# Fitting a minibinder to a type II secretion system protein

A binder that covers exposed nonpolar side chains must also accommodate the polar groups around them, which lose water as the surfaces meet. This site on a type II secretion system protein from Pseudoalteromonas posed that problem: a helix displayed phenylalanine and leucine beside lysine, arginine and asparagine, bordered by loops and strands. All structures and outcomes here were computed, and none was measured.

Target sequence: MTVSAIDRATEKSELQETKMWLKNLGNRAFLLGTEILVEVERDKISIYNDVSKTSMLDSKAFKKLEFEPTLVRVNSQGFASPNSISFRYLGNESHFQFND

Starting binder sequence: MSEKLKRREERAEEQYKKDPELYKKIQREMLKYAIKEIEEDAKENREGAIRFVKEVLEDYEYVPSNEFIEEKKRKLRELLKKLQ

This is the structural model for those sequences.
Amino acid sequence: MTVSAIDRATEKSELQETKMWLKNLGNRAFLLGTEILVEVERDKISIYNDVSKTSMLDSKAFKKLEFEPTLVRVNSQGFASPNSISFRYLGNESHFQFND
Amino acid sequence: MSEKLKRREERAEEQYKKDPELYKKIQREMLKYAIKEIEEDAKENREGAIRFVKEVLEDYEYVPSNEFIEEKKRKLRELLKKLQ
């Protein structure tokens, strides 16, 4: 296995874990019955139990993913607005859709 | 797409005010769907599904409770027993 192959495998793992983590945010908001705030920073995403950031529920830092900063609200029914976030991975631009 | 989803959220809130029994029915159906999604995830990653349910059960200390929340907590505790 070459160094390039190891780096590519590492980046795929972070991407897969991140997509699963993001996918579950809708269910988390619905199950909790509350709006959650998703603060997207370039290399970090934090989730809070409301827009006032009263309590941080979780956070995840990224090595290979770079996000376009934004705020996403996920309502108490599990629907996000905006419904996508943009990022770069392996030099390519892409996005994640929350409600599909 | 964002506007379509926003309108759906607003409609759900208005529906509770107009017809609480229909709203409750919709909430129960959504809960069944959420539980089913967790069960499907557990087929591929049982430990990850267990962790998610435990994390949500802990998160309830940060939100006020009502009849819908207590139903969700009960269903998640039942699900956790099934997954363990």

The 84-residue helical binder met the target mainly through its second and third helices. Each trial modified the current lead, initially the starting design, and was compared with it.

## Lys72Glu

Lys72, in the binder's fourth helix, hydrogen-bonded to the backbone of target Phe30 and packed against target Phe30 and Leu31. With glutamate there, the design ranked far worse. Only the Leu31 contact survived at this position, probably because a carboxylate cannot replace lysine as a donor to a backbone carbonyl.

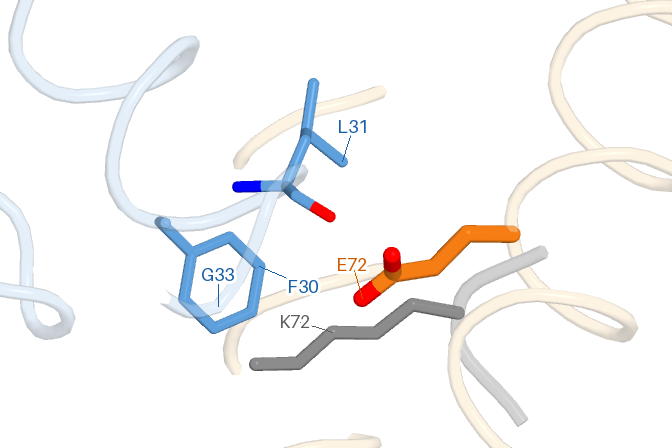
Lys72Glu beside target Phe30, Leu31 and Gly33, with the old side chain gray, the new one orange and target residues blue. Here and below, any dashes link polar atoms that lie close in one sampled model; the text follows the consensus of the predictions, so the two can differ.

## Asp59Glu

In the third helix, binder Asp59 formed a salt bridge with target Arg28 and lay against target Leu32 and Leu57. Lengthening it left predicted binding essentially unchanged, and the lead stayed. Glutamate kept those interactions, suggesting room for an extra methylene.

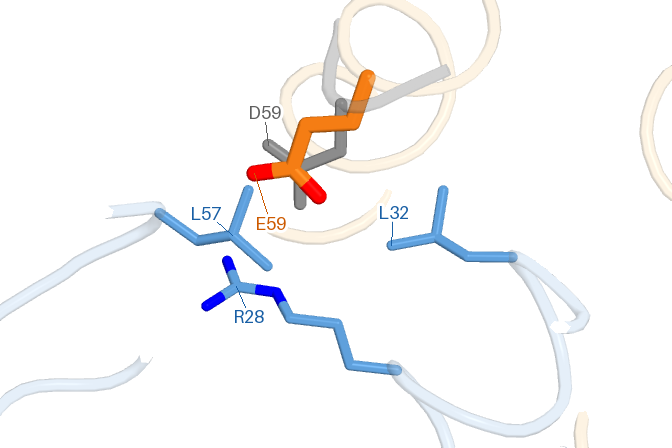
Asp59Glu with target Arg28, Leu32 and Leu57.

## Glu55Gln+Lys72Gln

Binder Glu55 also paired with target Arg28, though close to the like charge of target Asp58, while Lys72 held the target's Phe30 backbone. The double substitution ranked far lower. Gln55 merely packed on Arg28, and Gln72 touched only target Leu31. Losing either the salt bridge or the hydrogen bond could have contributed.

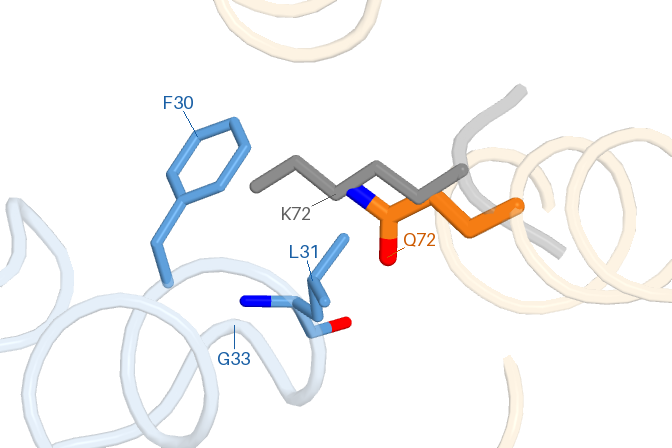
Lys72Gln with target Phe30, Leu31 and Gly33.

## Ala34Trp

Ala34, in the binder's second helix, rested on target Phe30. Tryptophan made the design much less likely to bind, by the model. It contacted target Asn27 as well as Phe30, but binder Glu37 lost its hydrogen bond to Asn27. The rigid indole may have crowded that polar pairing.

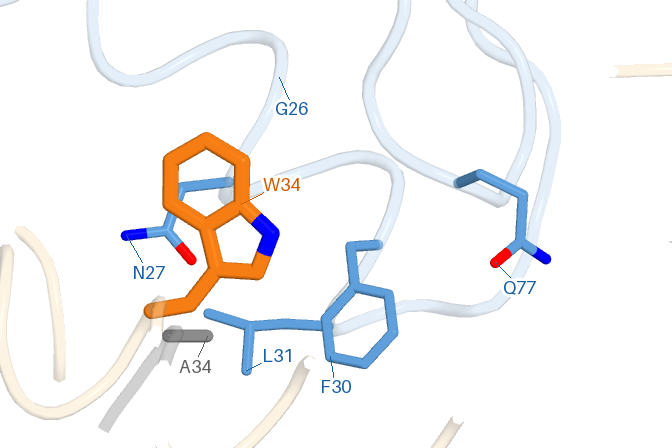
Ala34Trp with target Gly26, Asn27, Phe30, Leu31 and Gln77.

## Leu31Phe

The binder's Leu31 also packed on target Phe30. Predicted binding was greatly reduced with phenylalanine. The ring settled on target Leu31 instead, and binder Gln27 and Met30 both lost target Gln77. A broader side chain apparently disturbed the seating of the second helix.

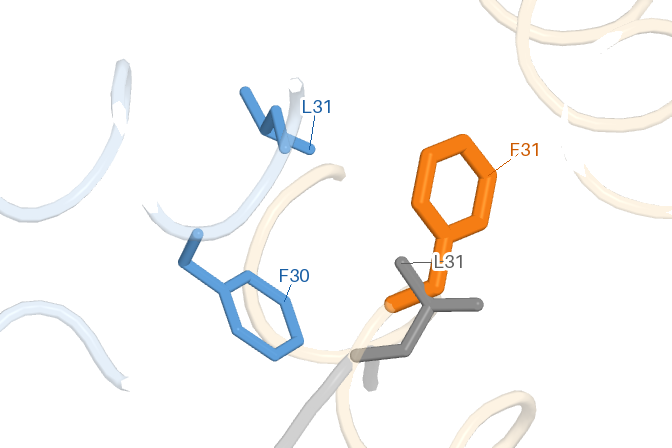
Binder Leu31Phe with target Phe30 and Leu31.

## Arg8Leu+Glu55Tyr

Arg8, in the binder's first helix, leaned on target Phe79, and Glu55 bridged to target Arg28. This variant ranked worse. Leu8 found no stable partner, and Tyr55 only grazed target Arg28 and Asp58. Removing the repulsion from Asp58 apparently did not offset the combined losses.

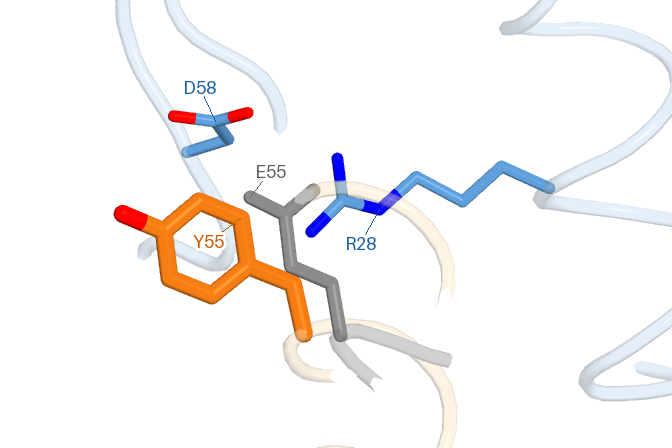
Glu55Tyr with target Arg28 and Asp58.

## Gln27Lys

Binder Gln27, in the second helix, hydrogen-bonded to target Gln77. The lysine variant ranked about level with the current lead and was not adopted. Lys27 only brushed target Phe30, so the original hydrogen bond seemed dispensable.

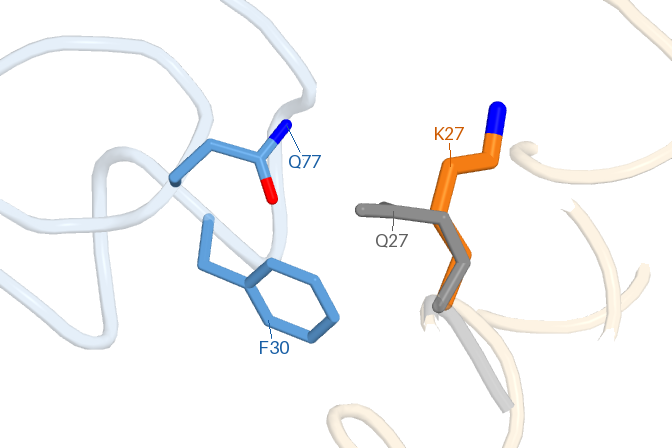
Gln27Lys with target Phe30 and Gln77.

## Phe52Tyr

From the third helix, binder Phe52 lay across target Asn24, Asn27, Arg28 and Leu31. Adding a hydroxyl made no appreciable difference to predicted binding, and phenylalanine stayed. Tyrosine hydrogen-bonded to Asn27 and the Arg28 backbone but gave up Leu31. The polar gains may have been offset by desolvation and lost packing.

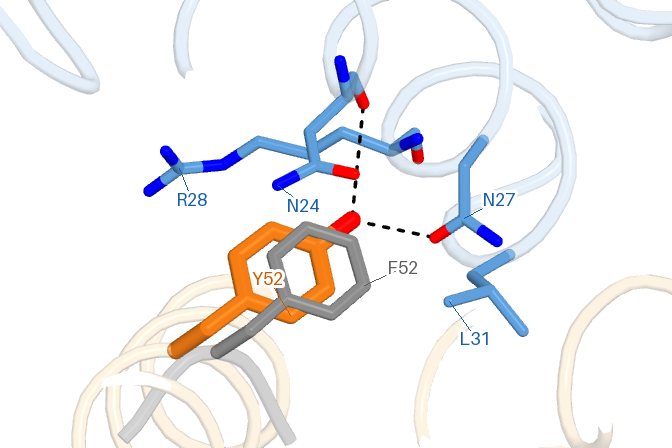
Phe52Tyr with target Asn24, Asn27, Arg28 and Leu31.

## Asp59Met

Binder Asp59 combined its salt bridge to target Arg28 with packing on target Leu32 and Leu57. Methionine ranked lower. It kept the leucine contacts but not the bridge, and binder Tyr62 lost target Asn49 and Ser55. Set beside the glutamate result, this suggested that the charge mattered.

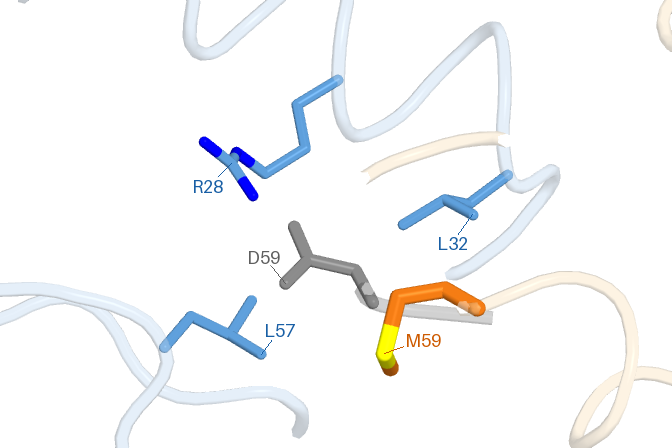
Asp59Met with target Arg28, Leu32 and Leu57.

## Asp59Tyr+Lys72Ile

These substitutions replaced the binder's Asp59, paired with target Arg28, and Lys72, bonded to the target's Phe30 backbone. The design ranked far worse. The model could not place it reliably, so neither new contacts nor individual effects could be assigned.

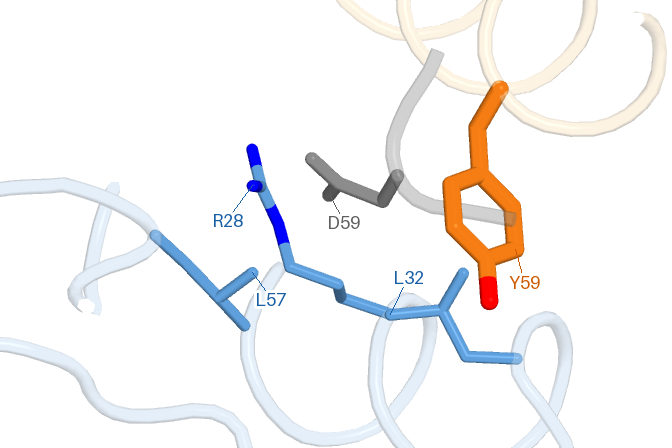
Close-up of Asp59Tyr with target Arg28, Leu32 and Leu57.

## Phe52Trp+Lys72Leu

Binder Phe52 covered the target helix between Asn24 and Leu31, while Lys72 engaged target Phe30 and Leu31. Predicted binding was sharply reduced, and again no trustworthy arrangement emerged. Leucine cannot donate lysine's hydrogen bond, but the larger ring could also have been responsible.

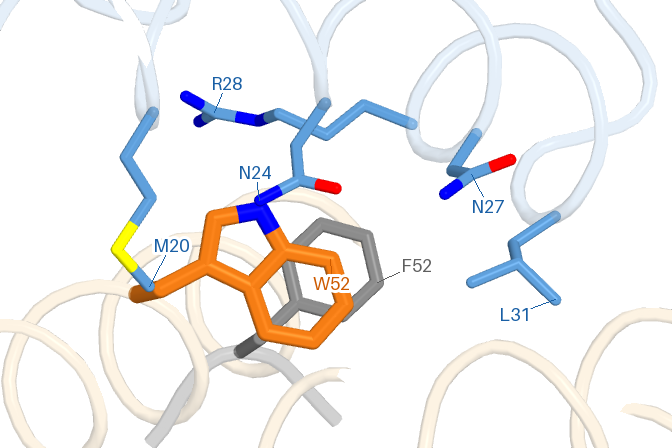
Phe52Trp with target Met20, Asn24, Asn27, Arg28 and Leu31.

## Gln27Phe

Binder Gln27, the partner of target Gln77, here became aromatic. By the model, this design was far less likely to bind. Phe27 packed on target Phe30, the binder shifted, and its Val56 and Tyr62 lost contacts. Since lysine had been tolerated without the Gln77 bond, the ring's effect on positioning was the likelier cause.

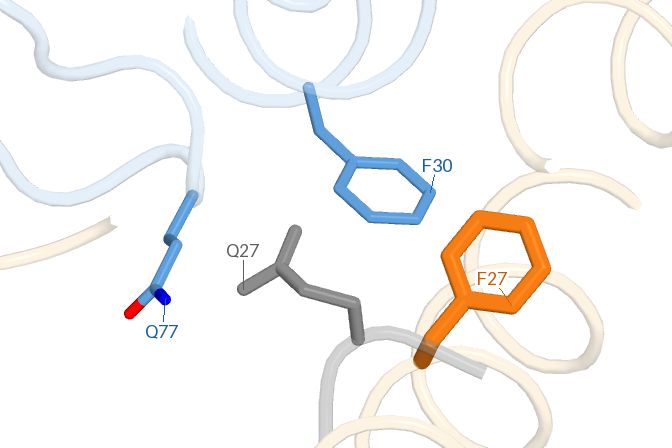
Gln27Phe with target Phe30 and Gln77.

## Glu9Leu+Ile38Asp

In the binder, first-helix Glu9 touched target Asn75, and second-helix Ile38 skimmed target Leu31. The pair ranked far lower. Leu9 made no lasting contact, while Asp38 hydrogen-bonded to target Asn27. Placing a charge near Leu31 may have been costly, though neither substitution was tested alone.

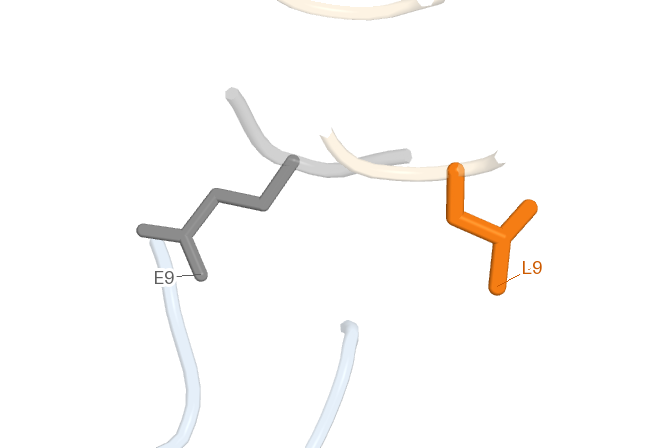
Glu9Leu, with the old binder superimposed on the new pose and no target residue near enough to draw.

## Met30Asn

Met30, in the binder's second helix, packed against target Phe30 and Gln77. Asparagine ranked better, and this design became the current lead. Asn30 retained only the Phe30 contact, so the contacts did not explain the gain. A shorter, polar side chain may have suited the neighbourhood of Gln77.

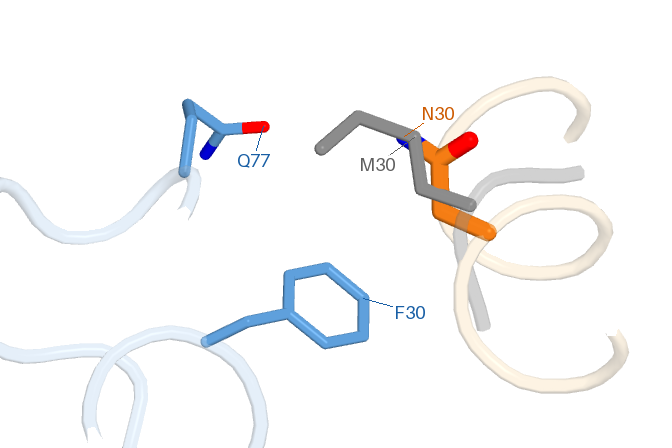
Met30Asn with target Phe30 and Gln77.

## Tyr23Thr+Glu37His

In the new lead, binder Tyr23 made only glancing contact with target Gln77, and Glu37 hydrogen-bonded to target Asn27. Predicted binding was reduced by these substitutions. Thr23 had no steady partner, His37 just reached target Lys23, Asn24 and Asn27, and binder Gln27 lost its bond to Gln77. Weakened polar pairing was a plausible cause, attributable to either change.

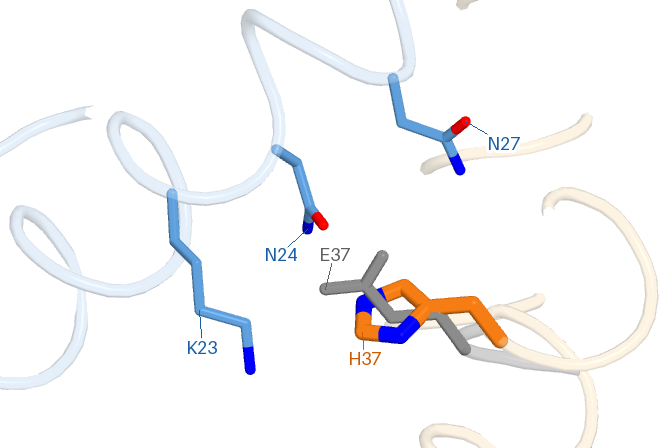
Glu37His with target Lys23, Asn24 and Asn27.

## Asp59Glu alongside Asn30

Binder Asp59 still contacted target Arg28, Leu32 and Leu57. This time, glutamate ranked worse. It preserved those interactions, but binder Phe52 lost target Asn27 and binder Val56 lost target Leu31. The extra length, tolerated earlier, may have nudged the third helix in this background.

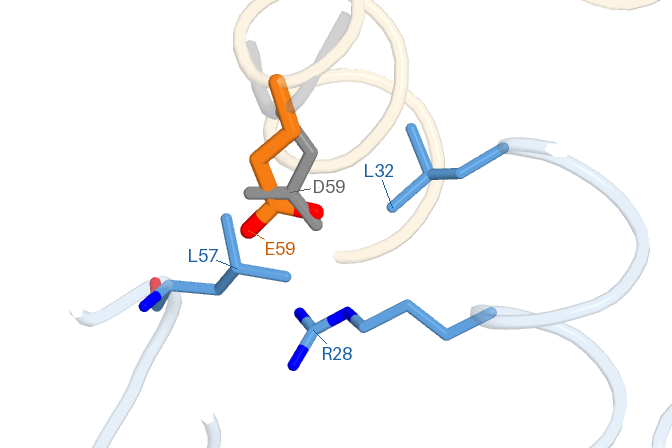
Asp59Glu in the Asn30 design, with target Arg28, Leu32 and Leu57.

## Lys72Arg

Binder Lys72 still bonded to the target's Phe30 backbone and packed on target Phe30 and Leu31. Despite conserving the charge, arginine ranked lower. It made the same contacts, which left the decline unexplained. The broad guanidinium group may simply have fitted less well than an ammonium group.

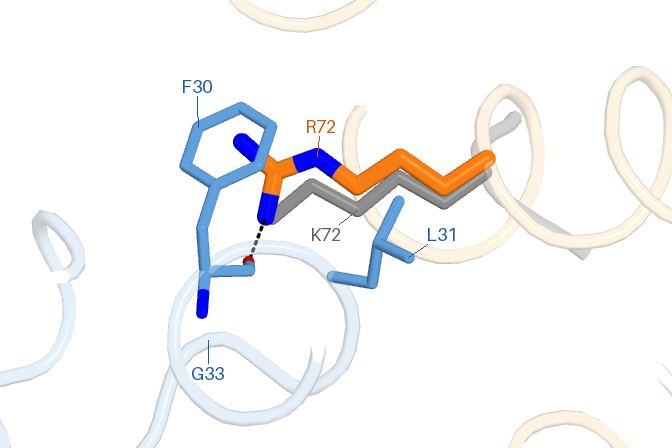
Lys72Arg with target Phe30, Leu31 and Gly33.

## Glu44Ile+Gly48Met

Binder Glu44 and Gly48, flanking the loop between the second and third helices, had no persistent target contacts. The double substitution improved predicted binding and was carried forward. Ile44 packed on target Met20, and Met48 on target Glu17 and Met20. Together they probably buried more nonpolar surface, although their separate contributions were unknown.

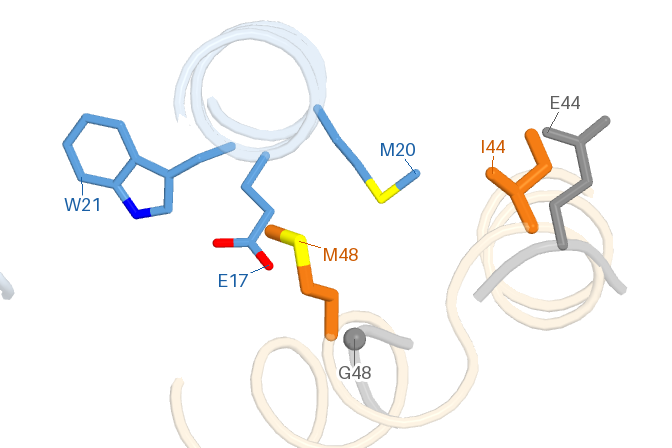
Glu44Ile+Gly48Met with target Glu17, Met20 and Trp21.

## Asn30Gln+Ala34Arg

Binder Asn30 and Ala34 both rested against target Phe30. Enlarging them left the ranking about the same, so the current lead was retained. Both kept Phe30, and Arg34 added hydrogen bonds to target Asn27 and the target's Gln77 backbone. Flexible arginine apparently fitted where tryptophan had not, but the extra bonds brought the pair no net advantage.

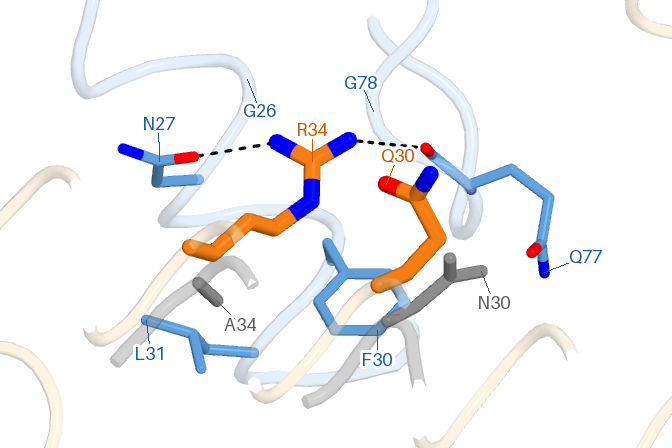
Asn30Gln+Ala34Arg with target Gly26, Asn27, Phe30, Leu31, Gln77 and Gly78.

## The resulting design

The best design carried Met30Asn+Glu44Ile+Gly48Met. It ranked far better than the starting binder, and its interface was predicted with confidence.

Final binder sequence: MSEKLKRREERAEEQYKKDPELYKKIQRENLKYAIKEIEEDAKINREMAIRFVKEVLEDYEYVPSNEFIEEKKRKLRELLKKLQ

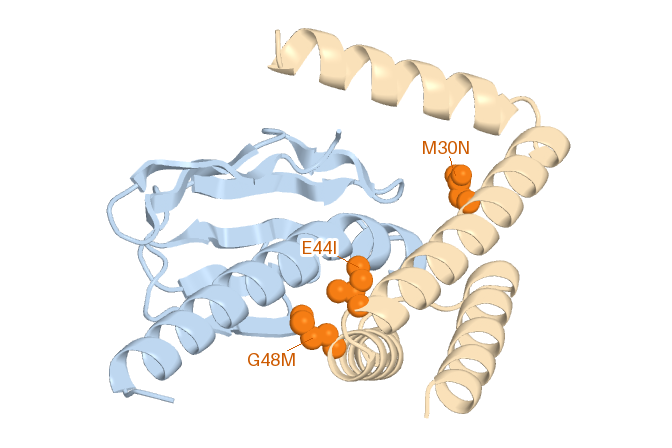
The final complex, with the target pale blue, the binder pale orange and side chains that differ from the start as orange spheres.

## What this target asks of a binder

The predictions favored close nonpolar packing around target Phe30, Leu31 and Leu32, supplied by binder Leu31, Ala34, Phe52, Val56 and Tyr60. Extending that coverage to target Met20 with Ile44 and Met48 together was also favored, as was asparagine over methionine at binder position 30.

Among polar contacts, the model preferred lysine at binder position 72, bonded to the target's Phe30 backbone, and aspartate at 59, facing target Arg28. Glu55 and Glu37 also appeared worth keeping, though they were changed only in combinations.

The predictions disfavored new aromatic rings at binder positions 27, 31 and 34, removal of the charge at 59, and even a conservative replacement of Lys72. Extra hydrogen bonds, as from binder Tyr52 or Arg34, did not guarantee a higher rank.